Designing a minibinder against the sigma factor NccH

The target is RNA polymerase sigma factor NccH from Alcaligenes xylosoxydans xylosoxydans: MTDPSVDEALARRAAQGDQYAFGQLVQRHGRALAQAARSFGVPESDVDDIVQDTFIAAWHALDDFDSDKLFRPWLFRIGLNKMRDLRRFRQVRHFLFGAKDIEDAELTSDVPGPEREVSARLELAKIMQVLNRLDLASREIIILTSFVGMSHPEAAMALGTSAKAVESRVARARAKLTALLQSSQV

The starting design is a 93-residue minibinder: GPTIRERITELEFALFIVLGAADLGIAPYKSLILALDDIIDQLKALLDDPEISDDDREEAESLLEEAEDFREEVQEAYDSDDGDDGGNFRPRR

Computed backbone of the complex, before any changes:
Amino acid sequence: MTDPSVDEALARRAAQGDQYAFGQLVQRHGRALAQAARSFGVPESDVDDIVQDTFIAAWHALDDFDSDKLFRPWLFRIGLNKMRDLRRFRQVRHFLFGAKDIEDAELTSDVPGPEREVSARLELAKIMQVLNRLDLASREIIILTSFVGMSHPEAAMALGTSAKAVESRVARARAKLTALLQSSQV
Amino acid sequence: GPTIRERITELEFALFIVLGAADLGIAPYKSLILALDDIIDQLKALLDDPEISDDDREEAESLLEEAEDFREEVQEAYDSDDGDDGGNFRPRR
Repeated sequence: MTDPSVDEALARRAAQGDQYAFGQLVQRHGRALAQAARSFGVPESDVDDIVQDTFIAAWHALDDFDSDKLFRPWLFRIGLNKMRDLRRFRQVRHFLFGAKDIEDAELTSDVPGPEREVSARLELAKIMQVLNRLDLASREIIILTSFVGMSHPEAAMALGTSAKAVESRVARARAKLTALLQSSQV
Repeated sequence: GPTIRERITELEFALFIVLGAADLGIAPYKSLILALDDIIDQLKALLDDPEISDDDREEAESLLEEAEDFREEVQEAYDSDDGDDGGNFRPRR
């Protein structure tokens, strides 16, 4: 249950030092943040650390939380900054969206899976490959708006930009996706 | 092999990808239905596993409900689009 009015009440209590209220915020948002990290290409071995670091930073920043703003995009702004820092620290030009899951699945050579499971994994891999061909800025805006499900104003808060800029960026990113899908020819 | 918790995490990510691709309009009906049916089948198998914890059961049940609701939505859209096998799912605005 991710009712935004519940988030504001919990955040106000957590800002006063209520660790139980903060624990409830972690329970409510931790999984979505982990999925977003995976979507931005954070390696699986770093996902838990990124999520933990994000909530630690959020706990210490709660005094600065503006009650007129939504908790979820505020939290994601902190998380995105951590993900960008990790990318710079590791000097990785590009994190690969979902690549490890495919490689691990292929390691079980002697136990055949049902054909339906293999076909479903191939369909998911095709989707992920298209997303991995996007530049990082385009992928970020697409992940926040279409996968995480943020409105354009919410994504604007998470990215530190305007809702009009988000609308423009989404349109441009979708056009790039269409072009990439059309360019997949032998 | 993967633990029950690891399998739930993989299925949650798979559903996250399916829902996002559907919202973008880049996924054919057949691709969404195939992926959703696989996710649903695996969640049902996990819920039948006697070793599943109460917390993992609650998470798997929530994911299953979400996957089944969306699978129904995709099916209804597919039927309304006269079963266009090559067509993409188009989200409501």

The site is mostly helical. The binder's first helix lays F16, I17, A21 and L24 against a largely nonpolar surface that includes target L124, I127, M128, I142, F147 and L177. Its second helix meets a more polar stretch, from target R116 to E123. The structures and binding outcomes described here all come from computational prediction, not measurement. Every change is made in the binder, and each design is compared with the reference, the best design so far, beginning with the starting sequence.

1. L24I alters a first-helix leucine that rests against target I142, S146, F147 and L177. The design underperforms the reference in silico and is set aside. Isoleucine keeps those partners and adds target R174, though binder I17 loses target I127. Branching next to the backbone may seat the helix less comfortably.

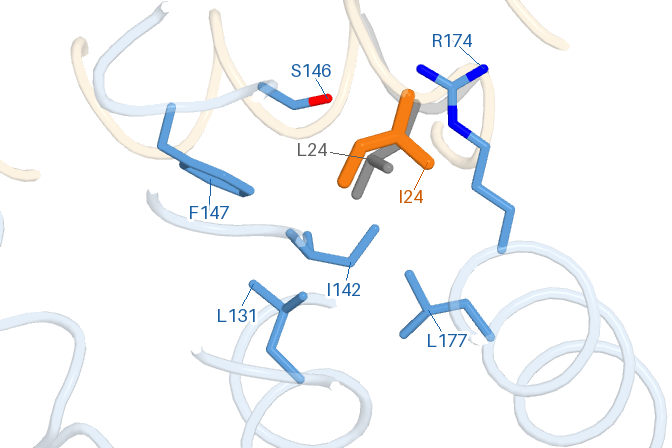
L24I near target I142, F147 and L177, with the old side chain gray, the new one orange and target residues blue. These views use one predicted model apiece and draw its polar contacts as dashes; the text goes by what most predictions agree on, which may be fewer bonds.

2. E12D+F16S+L24H changes L24 along with E12, which pairs with target R31 and hydrogen-bonds to Q35, and F16, which lies against target Q35, F147 and V148. In silico, this combination underperforms by a wide margin. The binder cannot be placed reliably, so there are no new contacts to read. Making two hydrophobic side chains polar is a plausible cause.

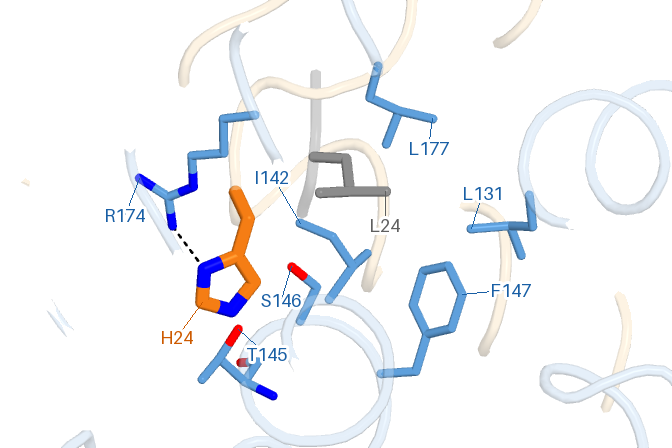
L24H among target I142, S146, F147 and L177.

3. In A14L+L19H+L34N, the old A14 grazes target L124, L19 has no lasting partner, and L34, on the second helix, touches target S119 and A120. The computed result is level with the reference, which stays. L14 meets target F95 and L124, while H19 and N34 only brush the target. Gains and losses may cancel.

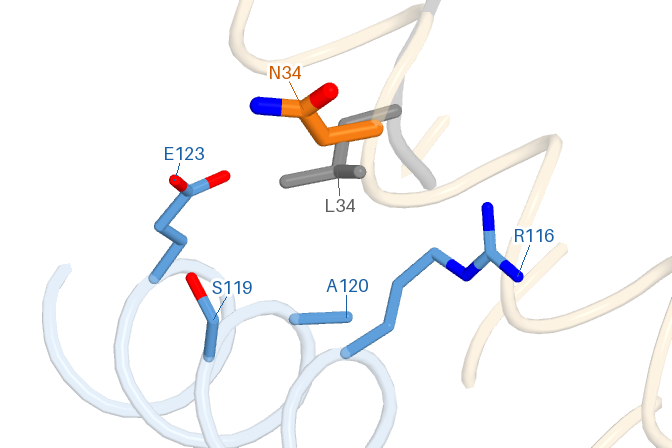
L34N beside target R116, S119, A120 and E123.

4. L24Y puts an aromatic ring where leucine meets target I142, S146, F147 and L177. It underperforms heavily in silico. Tyrosine makes a backbone hydrogen bond with target R174 but loses F147 and L177, suggesting that the ring does not fit the space leucine occupies.

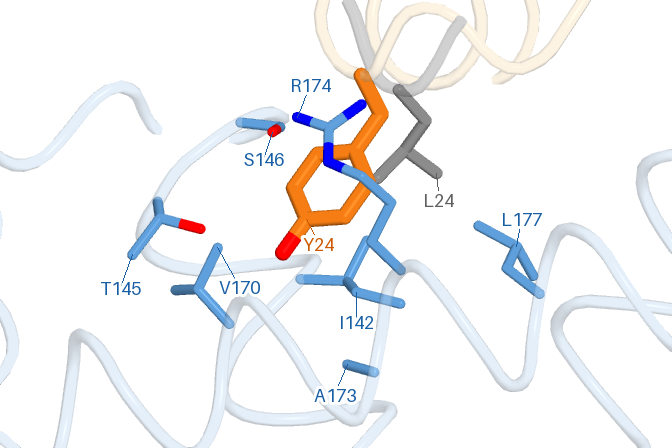
L24Y with target I142, S146, R174 and L177.

5. L34R introduces a positive charge where leucine leans on target S119 and A120. The design roughly ties the reference in silico and is not kept. Arginine reaches target V118 and forms a salt bridge with E123. This position probably lies at an exposed edge, where quite different side chains can be accommodated.

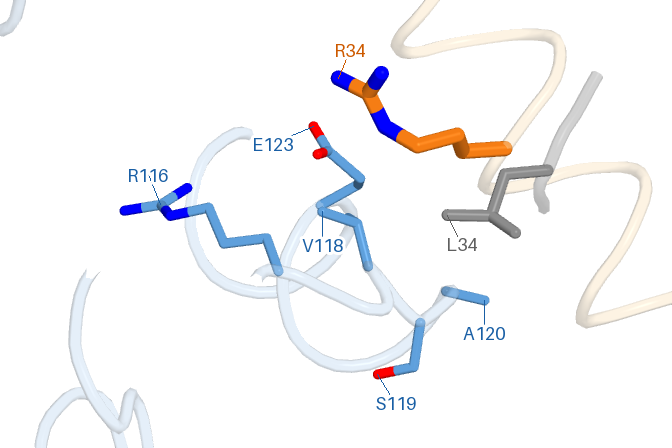
L34R near target V118, S119, A120 and E123.

6. D23H+S31H+D41W replaces three polar residues. D23 hydrogen-bonds to target S146 and pairs with R174, S31 hydrogen-bonds to target E123, and D41 pairs with target R116. Together the changes underperform in silico. H23 and H31 still touch target S146 and E123 respectively, and W41 finds target V111, but the hydrogen bonds and salt bridges are gone, which may account for the decline.

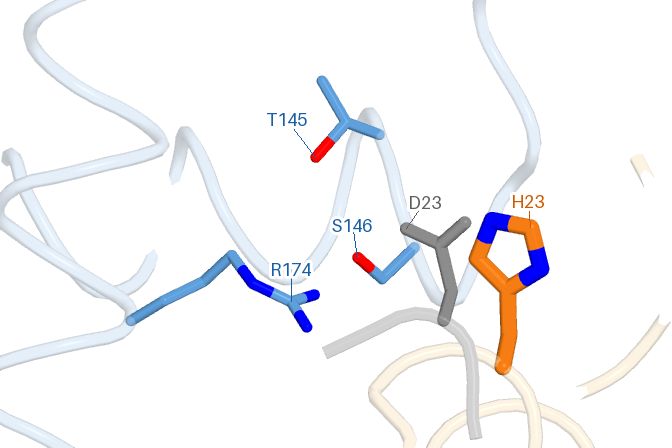
D23H beside target T145, S146 and R174.

7. I17L+G20P+D38Y spans the first two helices. I17 sits against target L124, I127, M128 and F147, G20 skims target S146 and F147, and D38 touches target E117 and A120. The reference far outperforms this design in silico. The binder shifts, with L17 on target M128, L131 and F147, P20 on target S146 and F147, and Y38 on target F97, E117, R121 and L124. Proline, which disrupts helical hydrogen bonding, is a likely culprit, though it is not tested alone.

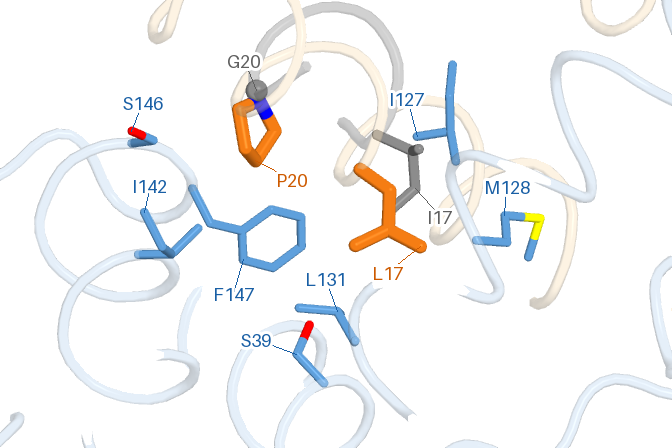
I17L and G20P among target M128, L131, S146 and F147.

8. F16M+I17M+D23Y changes the ring on target Q35, F147 and V148, the isoleucine in the nonpolar patch around target M128, and the aspartate paired with target R174. The result underperforms sharply in silico. M17 adds target L131, but M16 loses target V148, and Y23 has a backbone hydrogen bond to target R174 in place of the salt bridge. Losing the ring at 16, the charge at 23, or both could be responsible.

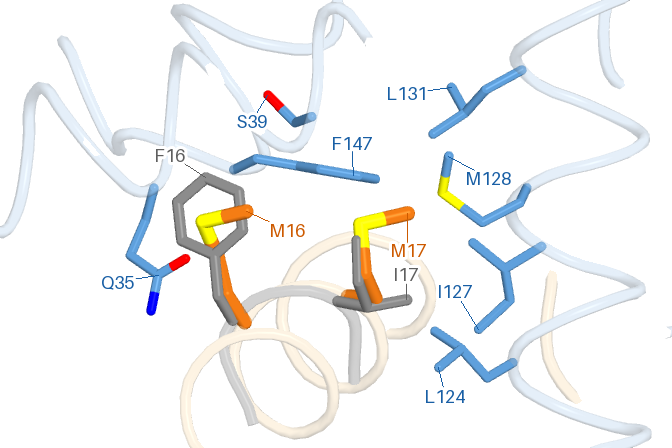
F16M and I17M near target Q35, M128, L131 and F147.

9. S31N lengthens the second-helix side chain that hydrogen-bonds to target E123. Performance in silico is essentially unchanged, and serine stays. Asparagine bonds to the same glutamate, so either small polar residue seems able to do the job.

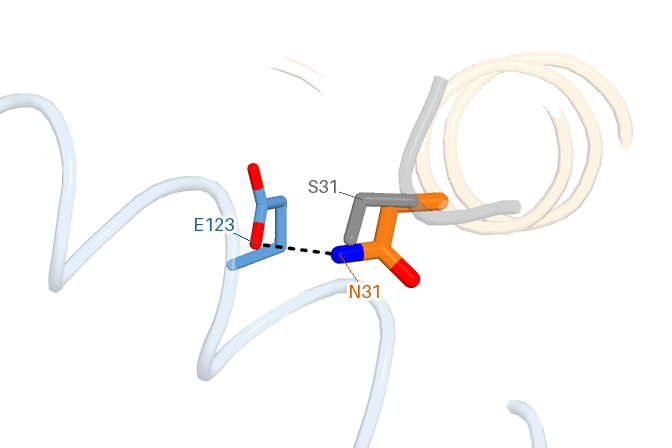
S31N beside target E123.

10. F16A+I17L+I52V changes the two first-helix neighbors that share target F147, plus a loop residue with no regular target contact. In silico it underperforms by a large margin. L17 keeps the isoleucine's partners and adds target L96, and V52 remains unengaged, but A16 retains only target Q35. Every design lacking F16 has fared very poorly, which points to the ring, although other changes always accompany its loss.

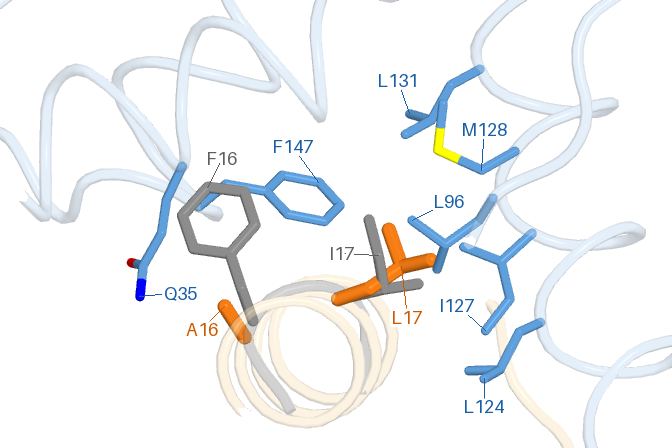
F16A and I17L with target Q35, L96, M128 and F147.

11. I17M+A21M+A35V acts around the nonpolar patch, where I17 touches target L124, I127, M128 and F147, A21 touches target I127, and A35 only just reaches target A120 and L124. This design outperforms the reference in silico and replaces it. M17 lies on target M128, L131 and F147, M21 spans target I127 and F147, and V35 settles on target L124. Enlarging the two alanines plausibly fills spare room, but the credit belongs to the set.

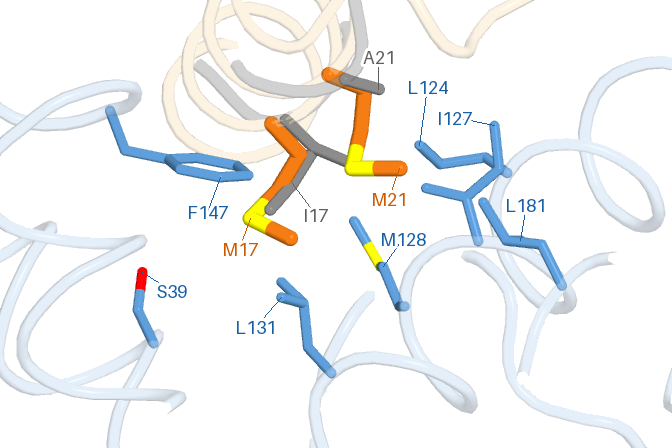
I17M and A21M among target I127, M128, L131 and F147.

12. M17V shortens the methionine now resting on target M128, L131 and F147. The two designs are about even in silico, so M17 remains. Valine keeps target F147 and picks up F97 and L124, while binder M21 takes over target L131. Neighboring hydrophobic residues appear able to share this surface in more than one way.

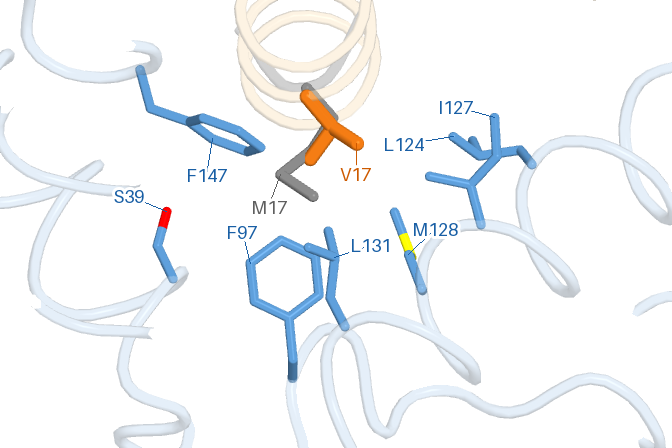
M17V near target F97, L124, L131 and F147.

13. V35L enlarges the second-helix valine that contacts target L124. It neither outperforms nor underperforms in silico, and valine is retained. Leucine keeps target L124 and adds A120 and E123, while binder L24 loses target L177. Valine may already supply the useful bulk here.

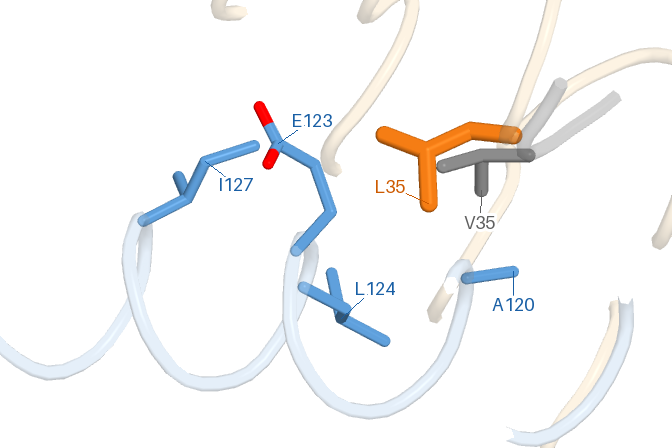
V35L beside target A120, E123 and L124.

14. A14L+I26V+D38Y changes an alanine grazing target L124, a loop isoleucine on target L177 and L181, and an aspartate touching target A120 and the similarly charged E117. The combination underperforms in silico and is dropped. L14 meets target F95, F97, L124 and M128, and V26 keeps the isoleucine's partners. Y38 adds target F97, L124 and a hydrogen bond to R121, while binder L34 loses target R116 and A120. These mostly richer contacts do not readily explain the result.

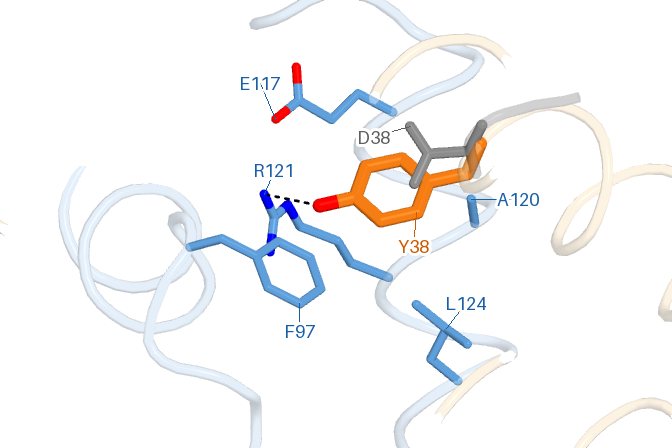
D38Y with target F97, E117, R121 and L124.

15. E12D+I26V+D38Y repeats the changes beside target L181 and E117, and shortens the glutamate bonded to target R31 and Q35. It slightly outperforms the reference in silico, and all three changes carry forward. D12 keeps both bonds and adds a backbone hydrogen bond with target Q35, V26 touches target L181, and Y38 covers target E117, A120, R121 and L124. Tyrosine may relieve charge repulsion while adding packing. The contrast with design 14 suggests that A14L hurts in this setting, E12D helps, or both.

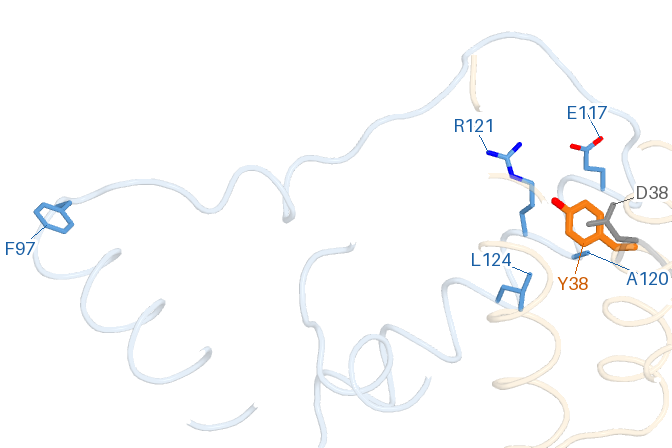
D38Y near target E117, A120, R121 and L124.

16. A27M lengthens a loop residue that has no consistent contact with the target. In silico the design outperforms by a small margin and becomes the reference. Methionine reaches target I127, probably extending the nonpolar cover provided by binder M21.

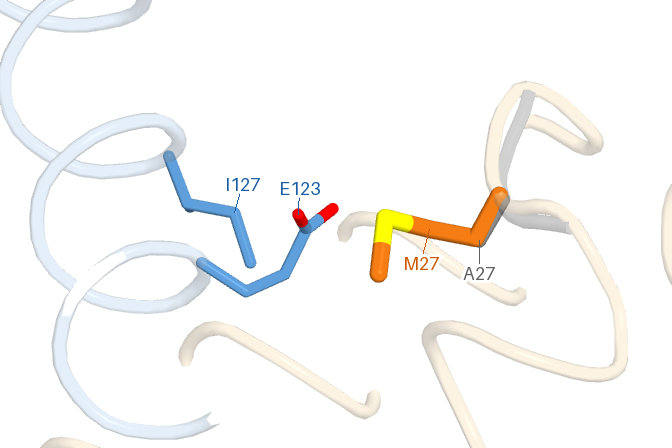
A27M beside target E123 and I127.

The best design overall is design 16, which carries E12D+I17M+A21M+I26V+A27M+A35V+D38Y and far outperforms the start in silico, with a confidently predicted interface: GPTIRERITELDFALFMVLGMADLGVMPYKSLILVLDYIIDQLKALLDDPEISDDDREEAESLLEEAEDFREEVQEAYDSDDGDDGGNFRPRR

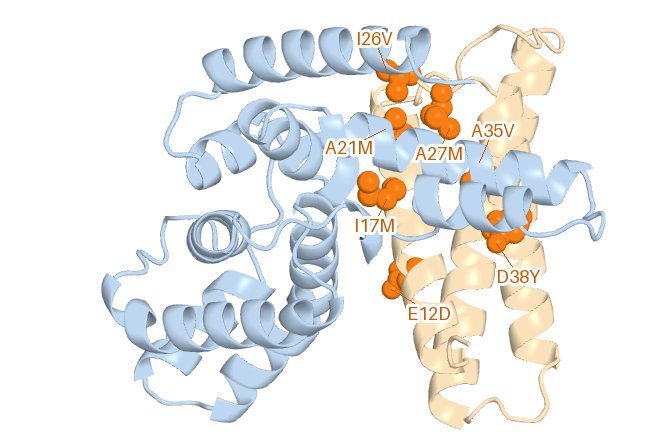
The final complex, with the target pale blue, the binder pale orange and side chains that differ from the start as orange spheres.

The predictions favor a binder whose first helix covers the nonpolar surface around target I127, M128, I142 and F147. Binder position 24 prefers leucine to isoleucine or tyrosine, the clearest result from single changes, and combined changes suggest keeping phenylalanine at 16. Position 17 accepts methionine or valine when methionine occupies 21. Valine or leucine at 35 suits target L124, and methionine at 27 brings a small predicted gain at target I127.

Around this core, the favored binder has an acid at 12 for target R31 and Q35, aspartate at 23 for target S146, and a small hydrogen-bonding residue at 31 for target E123. Tyrosine at 38 belongs to the best combination without being shown to help alone, and position 34 is tolerant. The predictions argue against small or polar residues at 16, rings at 24, proline within the first helix, and removing the polar bonds at 23, 31 and 41 together.